The target is the Coenzyme Q-binding protein COQ10 START domain-containing protein from unclassified Elusimicrobiota.

Target sequence: MLTVTRRILVSAPRDSVQLYLSDLQEIAKYEPKVDAIEVSGAEQGSSASVTGRFLGLPWRGTFRFEMTKDGGYRGVMVSGPLRRMECRMILRPVIGGTLVEHEEAYELPLLMRPLKSLMRRWLDATLDNELGFIKEGAEALNRRLHLQGLEA

Starting minibinder sequence: MKLKIRKFFRAYYSKKVKISDEEFEEALKEFLKEAGEIAEELGPEAEDKLAEFIKKADEEGADLSEEERKELIAKTVDEISDALEELEKESN

This is the structural model for those sequences.
Amino acid sequence: MLTVTRRILVSAPRDSVQLYLSDLQEIAKYEPKVDAIEVSGAEQGSSASVTGRFLGLPWRGTFRFEMTKDGGYRGVMVSGPLRRMECRMILRPVIGGTLVEHEEAYELPLLMRPLKSLMRRWLDATLDNELGFIKEGAEALNRRLHLQGLEA
Amino acid sequence: MKLKIRKFFRAYYSKKVKISDEEFEEALKEFLKEAGEIAEELGPEAEDKLAEFIKKADEEGADLSEEERKELIAKTVDEISDALEELEKESN
């Protein structure tokens, strides 16, 4: 099992970050590994058909997503090329905004196992990049909401 | 597919050379990058075929030792290379 965890401070309230993350159809905007996503299902739980790139390799699979009480989500691969894949997005209110923690856990296919340490380094960089996009998107959304409503 | 990468894995798979773990890893990284680029250029059929070989190898390798898995990886690289070359010829 390969587990990678990265964190970023987002200068926006948790509710703004939560709103930005709540539209799973838009996950490709901040997830570089995802090329396309088709979401179906109820508000409490969603199924997603995903296509994308993983270390340059094409992949496709289906995921089940659950929104969590902290405003983030948890995802589990139901079918796909990996033996196991899980992800979490965790939101913690802090001074100055929201600490966003993203964790991905993989059970690698045979062809990738010799590359585990390279995969870890690549995932570290990829998750940092993803969190950077989330920061930009959530902060922009927060500014837009502030302008629209000037809410408390 | 670069002939050098195929010759490298064929030599390993046939046990003609001893290869360090680092040399094996670097060659495998280079192969996966190139295979992905070729499959993307050729389109969905090639991408699906690449994914099929990866999954097949994973299933075949479930109960193998680490050394047996490396042999299977090298064999799978050769099989993927053959499949991609055939699809490239069909696109000419």

All structures and effects on binding described here are computed predictions, plausible but not measured.

## Design 1: E47R

The substitution E47R reverses the charge of a binder residue in helix 3 that rests against target P58. It is predicted to be tolerated, with essentially no change, and the starting design remains the baseline. Arginine keeps the P58 contact, suggesting that the sign of the charge matters little here.

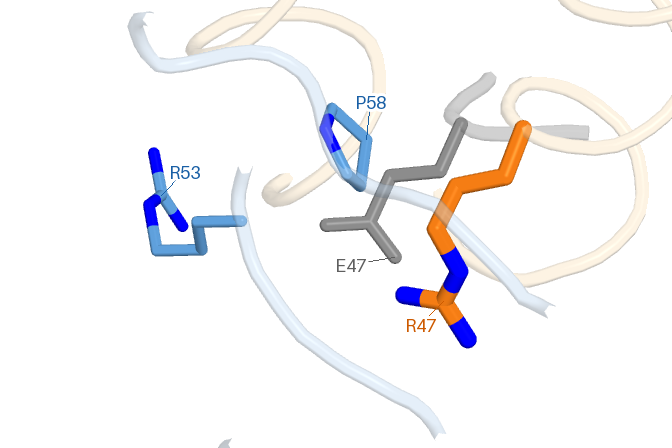
E47R beside target R53 and P58, with the old side chain gray, the new one orange and target residues blue. Only one of the repeated predictions is pictured each time, with dashes for its possible hydrogen bonds; the text goes by what most predictions agree on, which may be fewer bonds.

## Design 2: L28F

L28F enlarges a leucine in binder helix 2 that meets target L111, P114 and L115. Predicted affinity falls sharply. The binder can no longer be placed reliably, perhaps because the aromatic ring is too bulky for this hydrophobic patch.

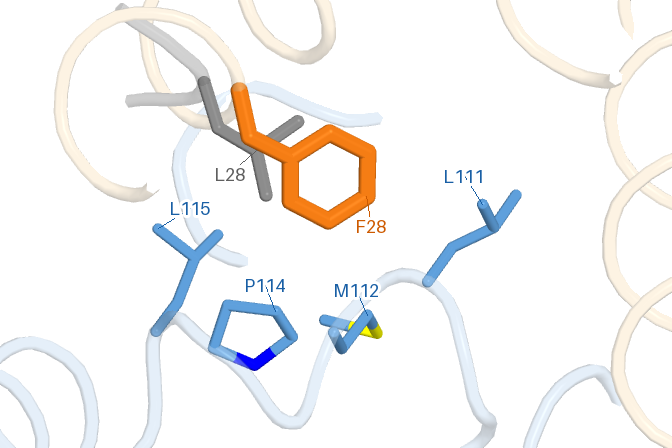
L28F with target L111, M112, P114 and L115.

## Design 3: L28V, L72F, I73L

L28V shortens the same leucine, while L72F and I73L alter binder helix 4, where both original residues touch target L110 and I73 also reaches target L111 and P114. Predicted affinity decreases. No dependable complex emerges, but since every replacement is hydrophobic, side-chain shape probably matters too.

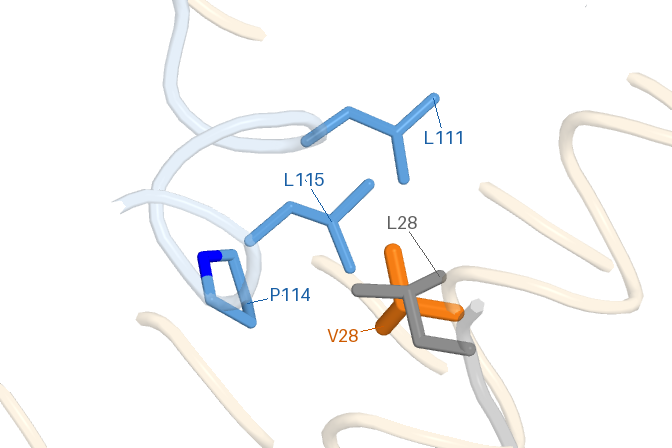
L28V with target L111, P114 and L115.

## Design 4: L28A, E47L, R69K

L28A and E47L revisit two binder positions, and R69K replaces a helix 4 arginine that touches target L110 near the like-charged target R113. The combination is predicted to be severely damaging. The binding mode becomes uncertain; loss of the binder's L28 packing is a plausible cause, though not an isolated one.

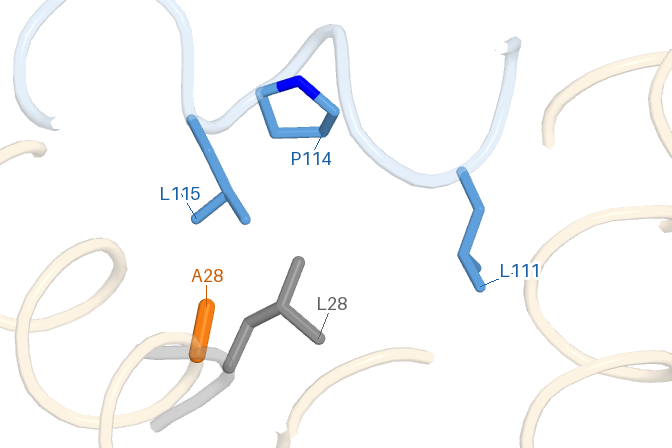
L28A with target L111, P114 and L115.

## Design 5: E47I

E47I puts a branched hydrophobic residue in place of the binder glutamate beside target P58. Predicted affinity rises, and this design becomes the baseline. Isoleucine retains P58 and also reaches target W59. As charge reversal makes little difference here, the added nonpolar contact is the likely benefit.

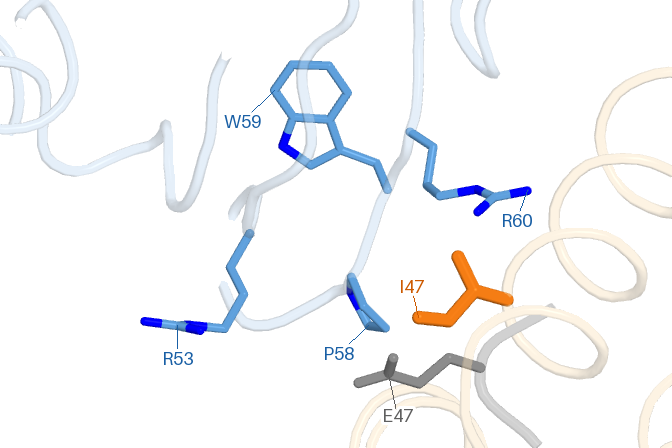
E47I with target R53, P58, W59 and R60.

## Design 6: E25Y, K29R, I47T

E25Y and K29R change helix 2 residues that touch target P114 and L118, respectively, while I47T replaces the isoleucine against target P58 and W59. Together they lower predicted affinity.

Binder Y25 keeps target P114, and binder R29 trades target L118 for L115 and a hydrogen bond to the P114 backbone. The threonine, however, misses W59, binder L28 loses target L115, and binder I73 loses target L111 and P114. The lost packing probably outweighs the new bond.

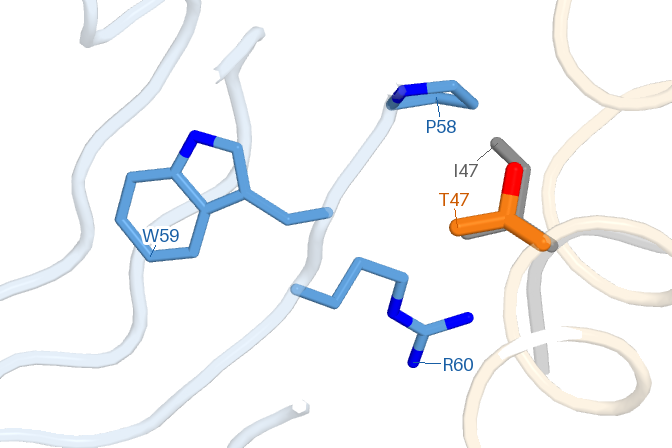
I47T with target P58, W59 and R60.

## Design 7: K29H, L50F, D58A

K29H and L50F alter binder residues touching target L118 and L57, respectively. D58A removes a helix 3 aspartate that forms salt bridges with target R83 and R113, lies against target P109 and hydrogen-bonds to the target L110 backbone. Predicted affinity falls steeply. The complex is too uncertain to inspect; the missing carboxylate is a reasonable suspect, although the other substitutions may contribute.

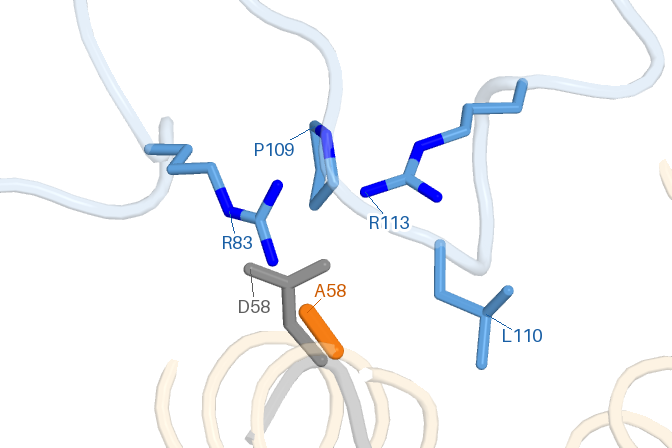
D58A, laid onto the earlier design's pose, with target R83, P109, L110 and R113.

## Design 8: F24L, L32I, R69Q

In helix 2, F24L replaces a ring that only grazes target P114, and L32I reshapes a residue touching target L111. R69Q neutralizes the arginine beside target L110 and R113. The set is predicted to be advantageous and is carried forward.

Binder L24 now sits against target P114, I32 against target L57, and Q69 still against target L110. Binder A51 gains target P81, while binder E25 loses target P114. Better fit and relief of repulsion from R113 may both help, but their shares cannot be separated.

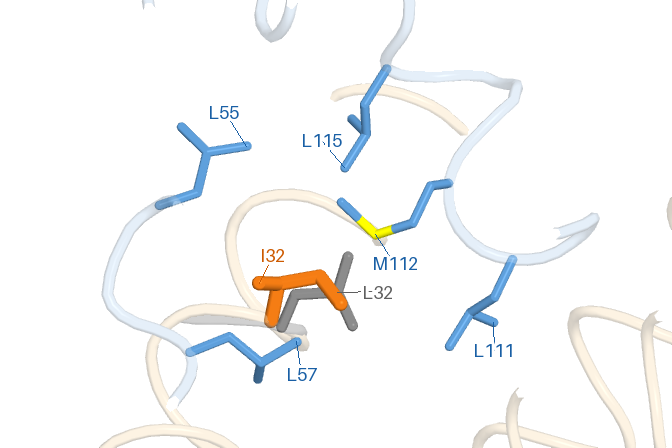
L32I with target L55, L57, L111, M112 and L115.

## Design 9: V17E, I32V, E40K, A57R

V17E changes a binder loop residue without lasting target contact, I32V shortens the partner of target L57, and A57R enlarges a residue skimming target L110. E40K replaces a helix 2 glutamate that touches target P58 and forms a salt bridge with target R53. Predicted affinity decreases. Contacts are largely preserved, but binder K40 now faces R53 with a like charge, the most evident candidate for the decline.

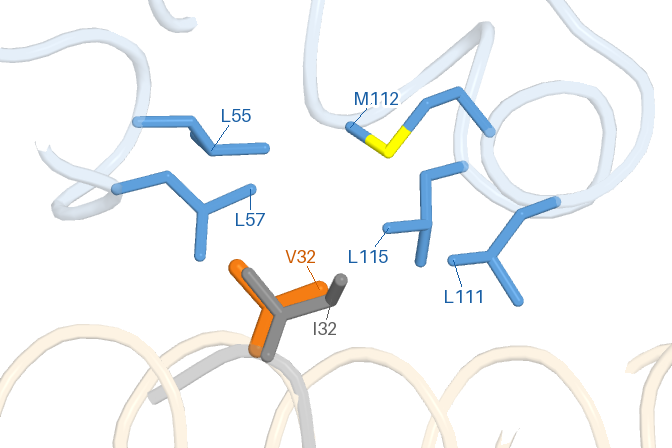
I32V with target L55, L57, L111, M112 and L115.

## Design 10: D58F

D58F alone replaces the binder aspartate that engages target R83, R113, P109 and the L110 backbone. The result is a large fall in predicted affinity. No trustworthy bound arrangement remains. Phenylalanine can supply neither the salt bridges nor the side-chain hydrogen bond, which probably explains the loss, though its bulk may also interfere.

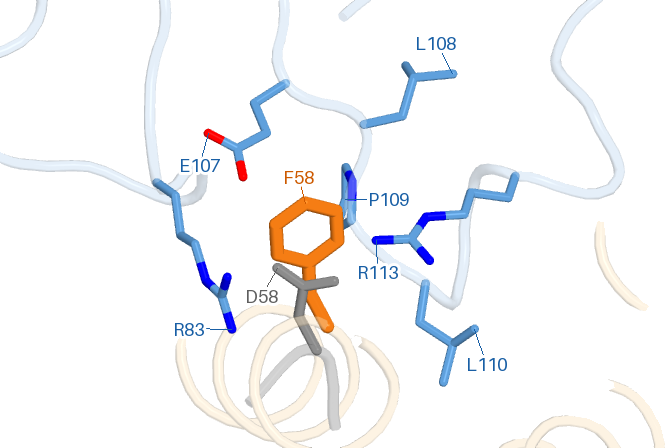
D58F, laid onto the earlier design's pose, with target R83, P109, L110 and R113.

## Design 11: G36L, A39E, L72Y

G36L and A39E enlarge small helix 2 residues: the glycine brushes target G56, L57 and P58, and the alanine brushes P58. L72Y replaces a leucine against target L110. These substitutions are predicted to be highly damaging. The binder's placement is unresolved, so contacts offer no explanation, although larger side chains might crowd the interface.

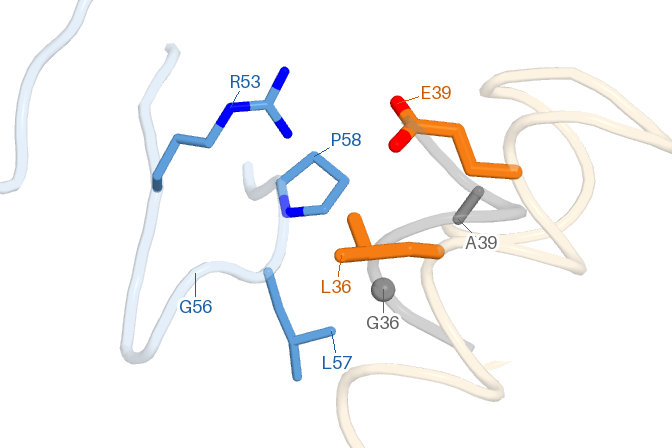
G36L and A39E with target R53, G56, L57 and P58.

## Design 12: F53L, K55M, A62E, D63G

K55M replaces a helix 3 lysine that touches target P81 and hydrogen-bonds to the target G80 backbone. F53L in the same helix, and A62E and D63G in the following loop, change binder residues without persistent target contacts. Predicted affinity increases, and all four enter the baseline.

Methionine gives up the hydrogen bond but extends across target P81, L82, R83 and P109. Binder E62 forms a salt bridge with target R83, against which binder D58 now also nestles, while binder A51 loses target P81. Broader packing and the added charge pair are both plausible contributors.

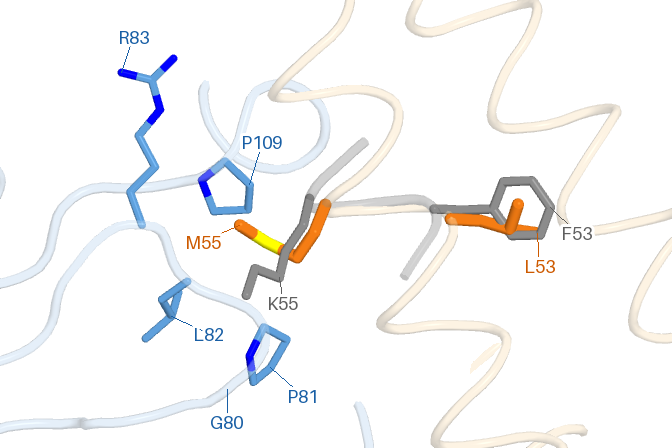
K55M and F53L with target G80, P81, L82, R83 and P109.

## Design 13: L24F, I32V, I47E, I54V

L24F and I47E restore the starting residues at binder positions facing target P114 and target P58 and W59, respectively. I32V trims the residue against target L57, and I54V the one against target P109 and L111. Predicted affinity falls markedly.

Both valines keep their partners, but the phenylalanine scarcely reaches P114, and the glutamate loses W59 while gaining a salt bridge with target R60. Binder M55 also loses target P109, and binder D58 its packing against target R83. The new salt bridge apparently cannot offset looser packing at several sites.

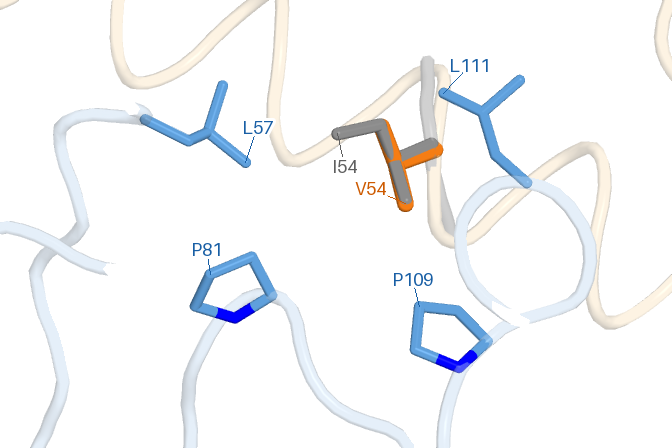
I54V with target L57, P81, P109 and L111.

## Design 14: L28E, E62H, L72I

L28E introduces a charge where leucine meets target L111, P114 and L115. E62H replaces a salt-bridge partner of target R83, and L72I alters a contact with target L110. A large decrease in predicted affinity follows.

Binder E28 retains only P114, the histidine hardly engages R83, and the isoleucine keeps L110. Binder L24 and I73 lose target P114, and binder D58 loses its bridge to target R113. A carboxylate in the hydrophobic patch may unsettle its neighbors, compounding the lost charge pair.

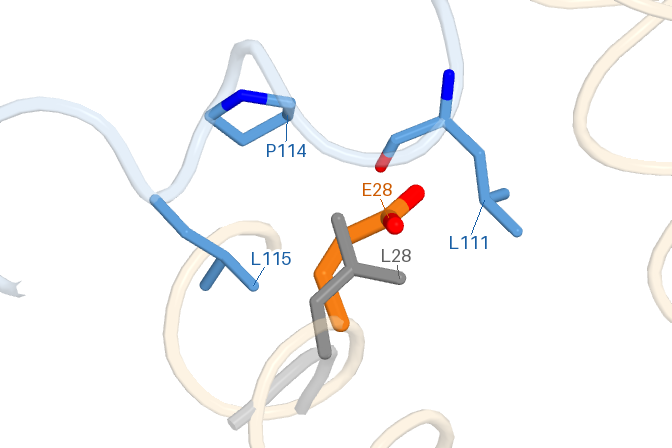
L28E with target L111, P114 and L115.

## Design 15: L28H, K29R, I54V, L72A

L28H brings a polar ring to the same patch. K29R changes the binder residue beside target L118, I54V the one against target P109 and L111, and L72A the one against target L110. The design is predicted to be strongly damaging.

Arginine keeps L118, but histidine and valine both lose L111, and alanine nearly leaves L110. Binder L24, I47 and M55 lose target P114, W59 and P109, respectively. A new hydrogen bond from binder E25 to target S117 and a contact from binder I32 to target L111 seem insufficient compensation.

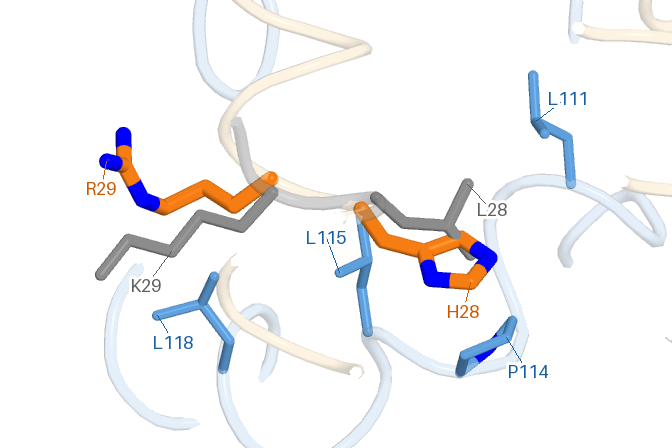
L28H and K29R with target L111, P114, L115 and L118.

## What the predictions favor

Design 12 is the best overall, with predicted affinity far above the start and a confidently modelled interface. It carries F24L, L32I, E47I, F53L, K55M, A62E, D63G and R69Q.

Final sequence: MKLKIRKFFRAYYSKKVKISDEELEEALKEFIKEAGEIAEELGPEAIDKLAELIMKADEEGEGLSEEEQKELIAKTVDEISDALEELEKESN

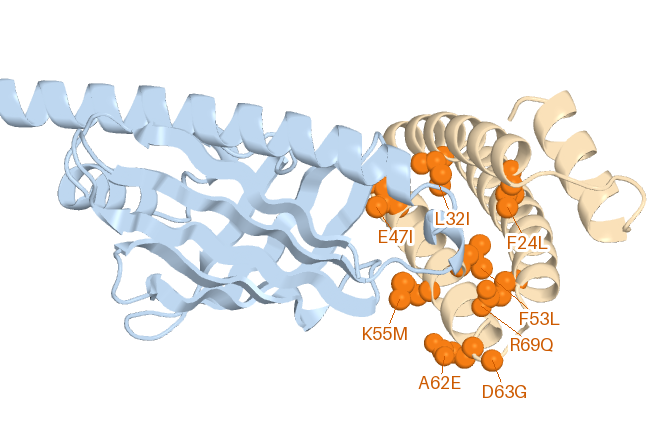
The final complex, with the target pale blue, the binder pale orange and side chains that differ from the start as orange spheres.

The predictions favor medium-sized aliphatic side chains over target P109, L110, L111, P114 and L115, supplied by binder L24, L28, I54, L72 and I73. Every design replacing L28 fares worse, although only phenylalanine is tested alone. Binder I32 and L50 cover target L57, binder I47 reaches target P58 and W59, and binder M55 spans target P81 to R83. Among the retained substitutions, only E47I has its predicted benefit isolated.

Around this packing, acidic binder residues suit the target's arginines: E40 pairs with R53, D48 with R60, E62 with R83, and D58 with both R83 and R113 while also bonding to the target L110 backbone. Neutral Q69 on the binder avoids a like charge near target R113.

The predictions argue against a bulky ring at binder position 28 or 58. More tentatively, since the evidence comes from combined substitutions, they disfavor small or polar residues at 28, a positive charge at 40, larger residues at 36 and 39, and replacement of the leucine at 72.